Interviewer: What surface of the target does the binder cover?

Designer: A mostly helical face of an HPt domain-containing protein from Flavobacteriaceae, with an adjoining loop. The binder is an antibody Fv. None of these designs has been made or tested; their structures and binding effects are all predictions.

Interviewer: The target sequence is: MEQPNLNYVHKLADGNTEFLNQFISIIKSEFPEENETYINAVNAKDNKASAEIVHKLKHKFNILGLEKAYGLAVTYEEQLLKGTYDLHTEFKLILEKITTYLKTI

The starting design is: VH: EVQLVQSGAEVKKPGESLRISCKGSGYDFAGYFIEWVRQMPGKGLEWMGDIYSERNVITYSPSFQGHVTISADKSISTAYLQWSSLKASDTAMYYCARMNRNYPLPFEYWGQGTLVTVSS VL: DIVMTQTPLSLPVTPGEPASISCKSSQSLFFEMLGLEFFTWYLQKPGQSPQLLIYWGSNRASGVPDRFSGSGSGTDFTLKISRVEAEDVGVYYCQNNLIWLTTFGQGTKLEIK

Backbone model:
């Protein structure tokens, strides 16, 4: 089972600690709003809005080292454009894992 | 000045083991990723994986996972690429590379390459 | 995986003429959090290691002549050489830097005809 981590962020920072801290701060600032946007879009059954926010969230999965979650999000984005929400429960569990992780950093 | 110096060319037979090296100088070696790139004869560039030796973070391209081993000895500022059993298809030029901290992710510094030839 | 597709694969050019190389990615390379295109061009001259030409879509690396320019966004990127010189011969590669599994285009071989 993959776990969120900061390995990608460290690669992007390449030893620049000021950049690293700023980048982590941006992730912690943006993710809760994106999470809420996802829930609202799915509750409204807004296919386009749901796909758009999943597109943003998959990049956070990549940044947080969640390779399998990224792949699931690619599939889910395509399904949402067609009005299929079958991956919602699994996607929500990933978001909860990230929420918990961000509290630890 | 940042430099990456790779070990010399190798001629090997299928089934033999091999370890090639990339020695970094002019910077804090352990604090930067070292990237490995393969170029088969007459072909393009393929990313193989990387290592961040300070935290021992090693990542492989799926195409190379299980086929090569990436490692480093940070006490001598050296990264390694290793095969336990070479195949003829491993014949290629192998480069190591490093990012520039001011615009990370592009590979600005490249070693001179190590030509590995595997033939019977 | 992000597939990088270069065109043309072979580019014969008369010295002094312009050259243009296209690279298309299978997914957008725009990194929204920083507002940057995570896209790179390299030149590999005959017998040499690759060298960085353009980073973040359009920024010339140190020492790269101003006849080289990068443009584009999202999935479509272009490298232009305003006046090709003999020293520009080699293979040009594009690269995706958006995801950890970084991938290269197939290469465009620029030759003097």
């Amino acid at each position: 089972m993959e776990q969120p981590n900061l390995n990608y962020v460290h690669k992007l920072a390449d030893g620049n600690t000021e950049f690293l801290n700023q980048f982590i701060s941006i992730i912690k600032s943006e993710f809760p709003e994106e999470n809420e946007t996802y829930i609202n879009a799915v509750n409204a059954k807004d296919n386009k809005a749901s796909a758009e926010i999943v597109h943003k969230l998959k990049h956070k999965f990549n940044i947080l080292g969640l390779e399998k979650a990224y792949g699931l999000a690619v599939t889910y984005e395509e399904q949402l454009l067609k009005g299929t929400y079958d991956l919602h429960t699994e996607f929500k569990l990933i978001l909860e894992k990230i929420t918990t992780y961000l509290k630890t950093i | 000045e940042v430099q990456l110096v790779q070990s010399g060319a190798e001629v090997k037979k299928p089934g033999e083991s091999l370890r090639i090296s990339c020695k970094g100088s002019g910077y804090d070696f352990a604090g930067y990723f070292i990237e490995w790139v393969r170029q088969m004869p007459g072909k393009g560039l393929e990313w193989m994986g990387d290592i961040y030796s300070e935290r021992n973070v090693i990542t492989y391209s799926p195409s190379f996972q299980g086929h090569v081993t990436i490692s480093a000895d940070k006490s001598i500022s050296t990264a390694y690429l290793q095969w336990s059993s070479l195949k003829a298809s491993d014949t290629a030029m192998y480069y190591c590379a490093r990012m520039n901290r001011n615009y990370p992710l592009p590979f600005e510094y490249w070693g001179q390459g190590t030509l590995v030839t595997v033939s019977s | 995986d992000i597939v990088m597709t270069q065109t043309p694969l072979s580019l014969p050019v008369t010295p002094g003429e312009p050259a243009s190389i296209s690279c298309k990615s299978s997914q957008s390379l725009f990194f929204e959090m920083l507002g940057l295109e995570f896209f790179t061009w390299y030149l590999q001259k005959p017998g040499q290691s690759p060298q960085l030409l353009i980073y973040w879509g359009s920024n010339r690396a140190s020492g790269v002549p101003d006849r080289f320019s990068g443009s584009g966004s999202g999935t479509d990127f272009t490298l232009k050489i305003s006046r090709v010189e003999a020293e520009d011969v080699g293979v040009y590669y594009c690269q995706n830097n958006l995801i950890w599994l970084t991938t290269f285009g197939q290469g465009t071989k620029l030759e003097i005809k």

Numbering runs sequentially along each chain, without an antibody scheme. Does L to I at VL position 98 leave the binder's affinity intact?

Designer: No, predicted affinity drops. In CDR-L3, L98 hydrogen-bonds through its backbone to target Y8 and N62. With isoleucine, no reliable binding pose emerges. Branching next to the backbone may disturb the loop shape those bonds need. Leucine stays.

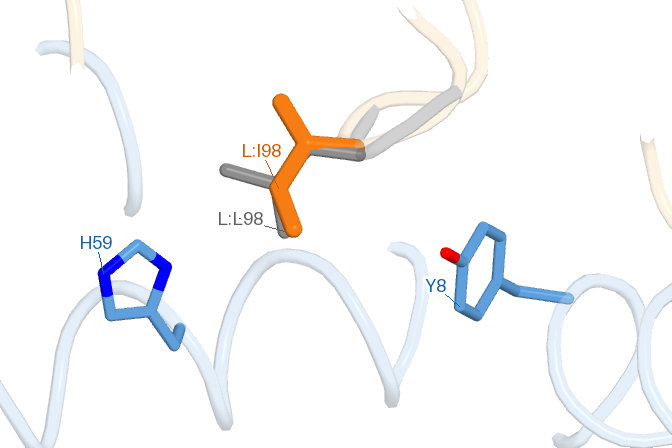
L to I at VL position 98, with the old side chain gray, the new one orange, and target Y8 and H59 blue. In every panel, a dashed line is a polar contact in that particular model; the text goes by what most predictions agree on, which may be fewer bonds.

Interviewer: Is the candidate with F to E at VH position 33 a weaker or stronger partner?

Designer: Weaker, the prediction suggests. F33 in CDR-H1 rests against target K11, and the glutamate candidate cannot be placed with confidence. That lysine already forms salt bridges with VH E35 and D50, so another acid may crowd the negative charges while removing nonpolar cover.

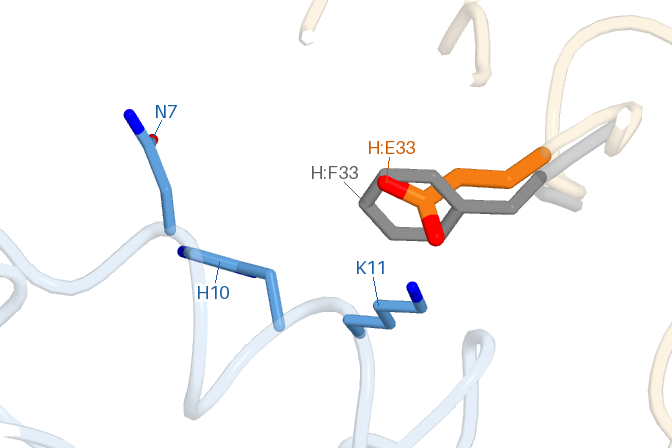
F to E at VH position 33, with the candidate overlaid on the earlier pose beside target N7, H10 and K11.

Interviewer: Would Y to H at VH position 32 disrupt binding?

Designer: No, it enhances predicted binding. The CDR-H1 tyrosine simply lies against D14 in the target's loop. Histidine keeps that contact and hydrogen-bonds to both the side chain and backbone of D14, which plausibly explains the gain. This candidate becomes the running best.

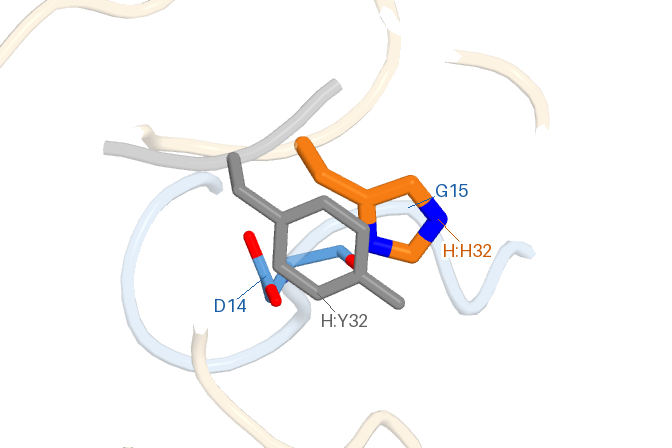
Y to H at VH position 32, beside target D14 and G15.

Interviewer: Could P to K at VH position 104 boost affinity?

Designer: No, it is expected to stay level. The CDR-H3 proline touches target L12, while lysine reaches F19 as well, presumably with its hydrocarbon stem. Lost rigidity may offset the added reach, and proline is retained.

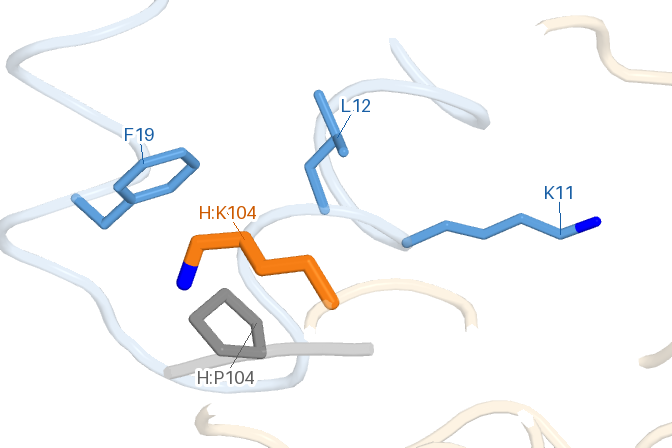
P to K at VH position 104, near target K11, L12 and F19.

Interviewer: If the binder carried R to E at VH position 55, would binding get stronger?

Designer: No, modelled binding stays about the same. R55 in CDR-H2 leans on target H10, which glutamate only grazes. Other contacts shift both ways: VH F33 picks up H10, for example, while VL W100 loses target N7 and K11. These shifts may cancel out. Arginine stays.

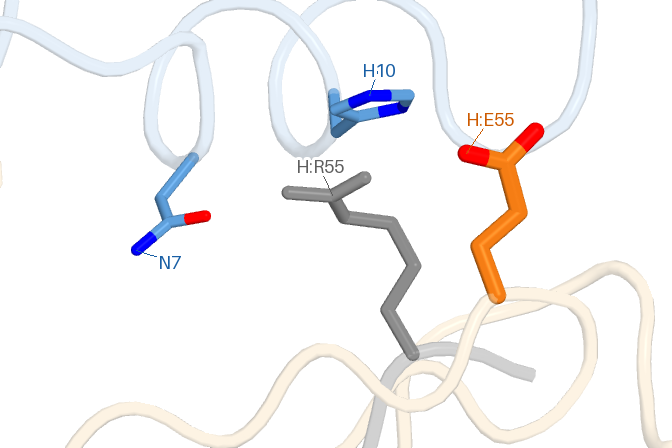
R to E at VH position 55, with target N7 and H10.

Interviewer: Is F to L at VH position 33 better, worse or the same as the running best?

Designer: Worse, by prediction. Leucine replaces the ring lying against target K11, and the complex has no dependable arrangement. Since both an acid and a nonpolar chain lose ground here, I infer that the flat ring itself matters.

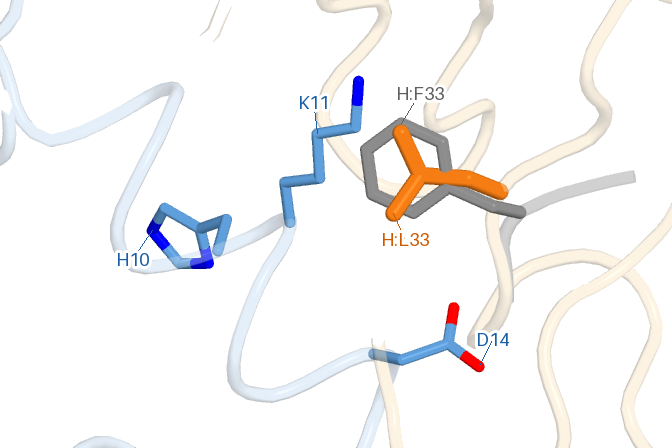
F to L at VH position 33, near target H10, K11 and D14.

Interviewer: Does affinity survive L to Y at VH position 105?

Designer: No, computed affinity falls sharply. L105 in CDR-H3 nestles against target K11 and L12. Tyrosine may be too bulky or polar for that space, though its pose is too uncertain to show a specific clash.

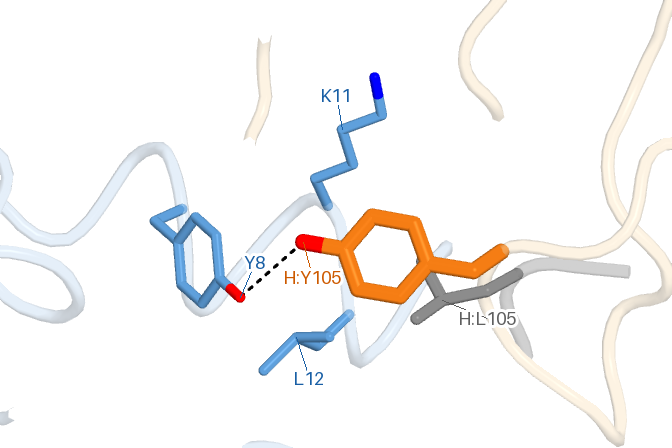
L to Y at VH position 105, with target Y8, K11 and L12.

Interviewer: Does F to Y at VL position 31 make a weaker or stronger partner?

Designer: Weaker, as modelled. F31 in CDR-L1 sits in a largely nonpolar patch formed by target Y8, L12, F23 and I63. Burying a hydroxyl there could be costly, but there is no trustworthy pose to confirm that.

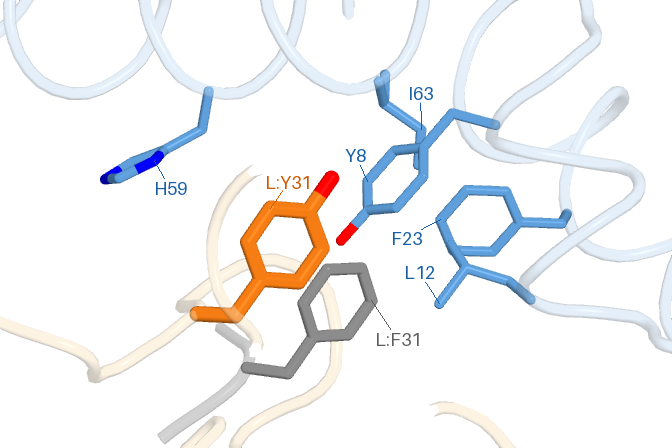
F to Y at VL position 31, among target Y8, L12, F23, H59 and I63.

Interviewer: Would F to L at that same VL position disrupt binding?

Designer: No, predicted binding looks undisturbed. Leucine leaves phenylalanine's partners for target H59. Meanwhile VH F33 gains target H10, and VH H32 loses a hydrogen bond to target D14. A smaller nonpolar residue seems acceptable, although these contacts don't readily explain why. The running best keeps phenylalanine.

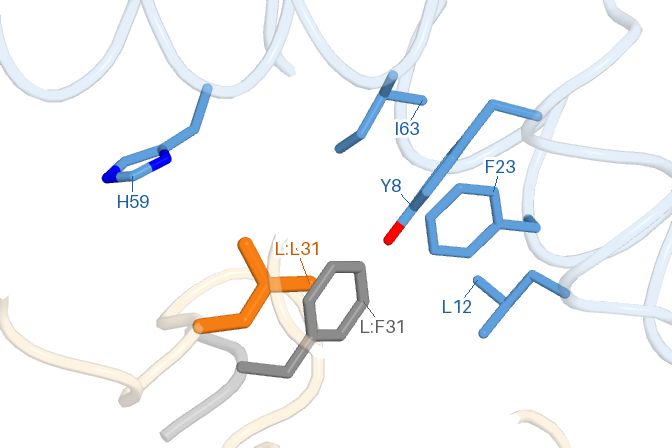
F to L at VL position 31, among target Y8, L12, F23, H59 and I63.

Interviewer: Could F to Y at VL position 38 boost binding?

Designer: No, it is predicted to reduce binding. Either ring at this CDR-L1 position touches target L12, and the candidate even adds contacts elsewhere, including VH L105 with target Y8. The contacts leave the loss unexplained; a hydroxyl in nonpolar surroundings is one possibility.

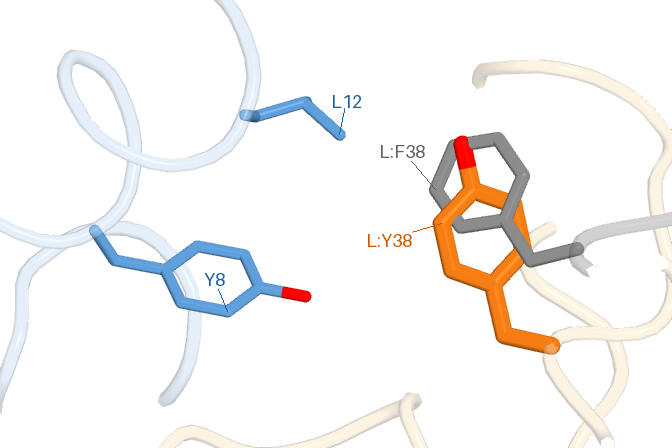
F to Y at VL position 38, beside target Y8 and L12.

Interviewer: With W to F at VL position 100, would binding get stronger?

Designer: No, it is computed to stay about the same. W100 in CDR-L3 lies against target N7, Y8 and K11, whereas phenylalanine meets E67 instead. Gains elsewhere, such as a hydrogen bond from VH R101 to the backbone of target D14, may compensate. This change is not carried forward.

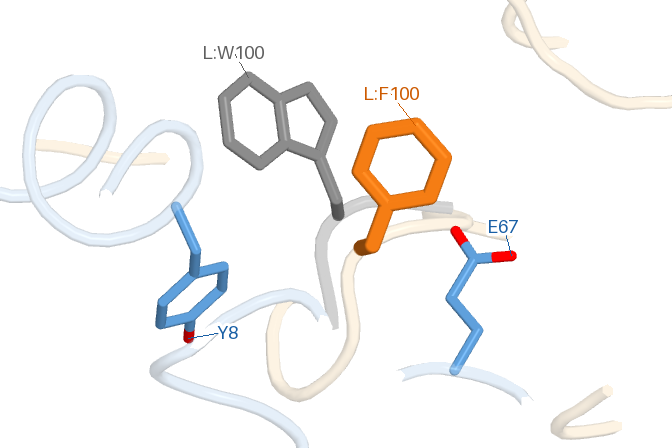
W to F at VL position 100, with the old binder overlaid on the new pose near target Y8 and E67.

Interviewer: How does V to I at VH position 57 compare with the running best: better, worse or the same?

Designer: Better, in the prediction. The CDR-H2 valine touches target N7, and isoleucine, one carbon larger, spans N7 and H10. VH F33 also gains H10 and VL W100 gains target E67, although VL M33 and L34 shed some contacts. Fuller coverage of this helix may account for the improvement. VH I57 joins H32 in the running best.

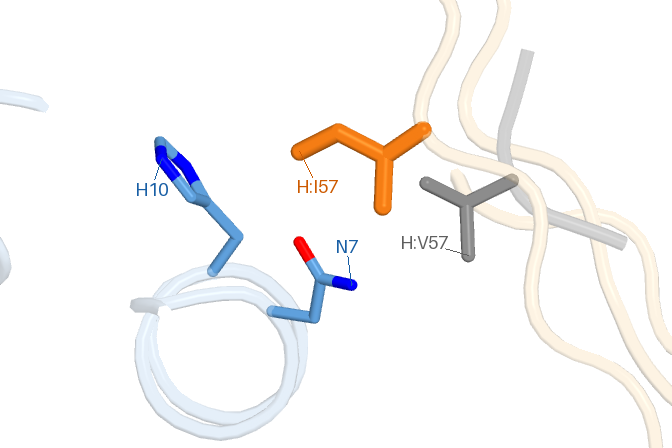
V to I at VH position 57, beside target N7 and H10.

Interviewer: Does F to W at VL position 31 leave affinity intact?

Designer: No, expected affinity drops. Tryptophan keeps the current contacts with target L12, F23 and I63 and adds H59, but VL F38 loses touch with L12. The larger ring may gain its extra surface at a neighbour's expense.

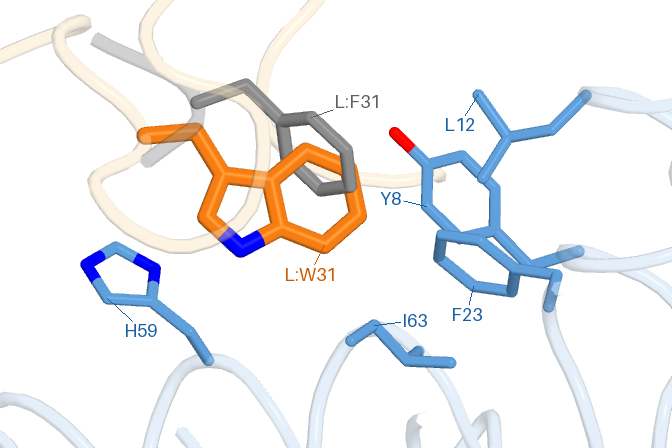
F to W at VL position 31, among target Y8, L12, F23, H59 and I63.

Interviewer: Is the candidate with W to Y at VL position 100 a weaker or stronger partner?

Designer: Much stronger, it appears from the prediction. In the running best, tryptophan now rests on target E67 and makes a backbone hydrogen bond to N62. Tyrosine trades these for contacts with target N7, Y8 and K11. It may fit that site better than the bulkier tryptophan. Phenylalanine's lack of benefit, albeit before the change at VH position 57, hints that the hydroxyl matters, though no hydrogen bond from it appears. Tyrosine enters the running best.

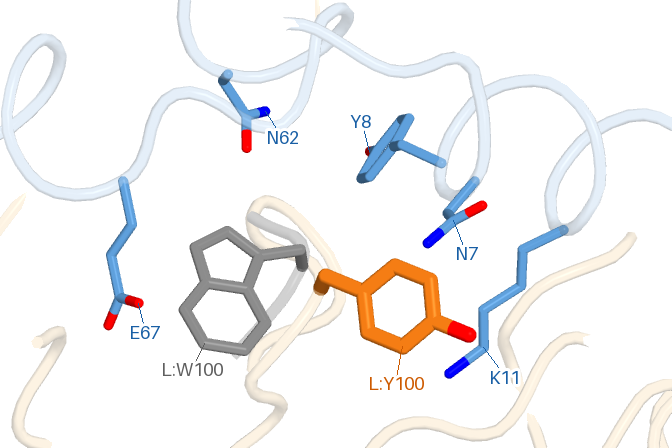
W to Y at VL position 100, with target N7, Y8, K11, N62 and E67.

Interviewer: Would R to K at VH position 55 disrupt binding?

Designer: No, modelled binding looks much the same. Arginine here both touches and hydrogen-bonds to target H10, and lysine keeps only the touch. As glutamate is also tolerated, neither that bond nor the positive charge seems essential. Arginine remains.

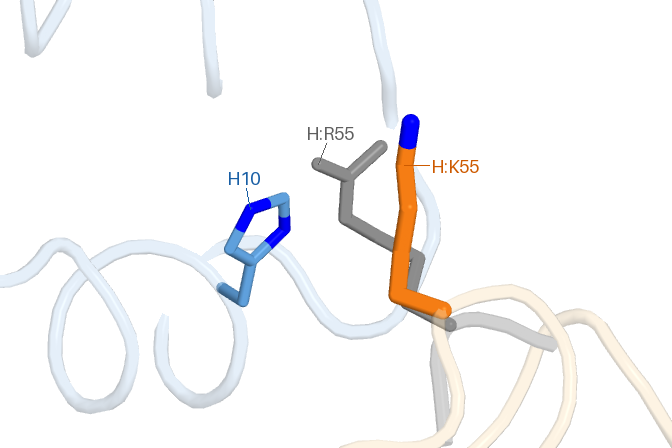
R to K at VH position 55, beside target H10.

Interviewer: Which design comes out best overall?

Designer: The one combining Y to H at VH position 32, V to I at VH position 57 and W to Y at VL position 100. It is predicted to bind far better than the starting design, and its interface is modelled with confidence.

Its sequence is: VH: EVQLVQSGAEVKKPGESLRISCKGSGYDFAGHFIEWVRQMPGKGLEWMGDIYSERNIITYSPSFQGHVTISADKSISTAYLQWSSLKASDTAMYYCARMNRNYPLPFEYWGQGTLVTVSS VL: DIVMTQTPLSLPVTPGEPASISCKSSQSLFFEMLGLEFFTWYLQKPGQSPQLLIYWGSNRASGVPDRFSGSGSGTDFTLKISRVEAEDVGVYYCQNNLIYLTTFGQGTKLEIK

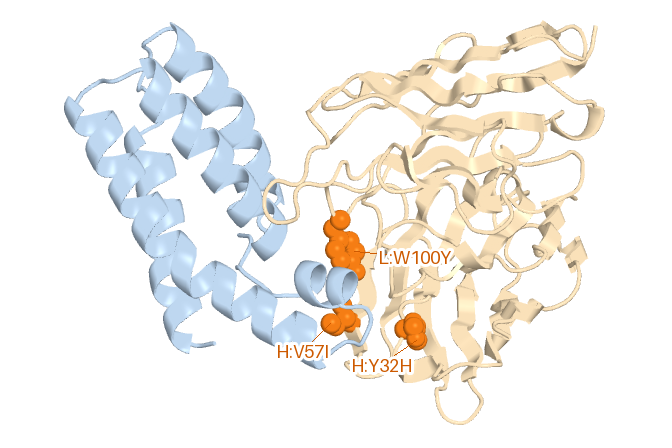
The whole final complex, with the target pale blue, the binder pale orange, and side chains that differ from the start as orange spheres.

Interviewer: So what does this target want from a binder?

Designer: The predictions favor a close fit around the target helix bearing N7, Y8, H10, K11 and L12. That means tyrosine at VL position 100 and, in VH, isoleucine at 57, phenylalanine at 33 and leucine at 105. VH E35 and D50 pair with the charge of target K11, though no candidate probes them. At the adjoining loop, histidine at VH position 32 gives target D14 a hydrogen-bonding partner.

For the target's nonpolar patch around L12, F23 and I63, the predictions favor phenylalanine at VL positions 31 and 38, with leucine tolerated at 31. VH positions 55 and 104 look more forgiving.

They disfavor tyrosine at VL positions 31 and 38 and especially VH position 105, as well as tryptophan at VL position 31, isoleucine at VL position 98, and losing the ring at VH position 33. Extra contacts alone do not ensure better predicted binding; size and polarity have to suit each site.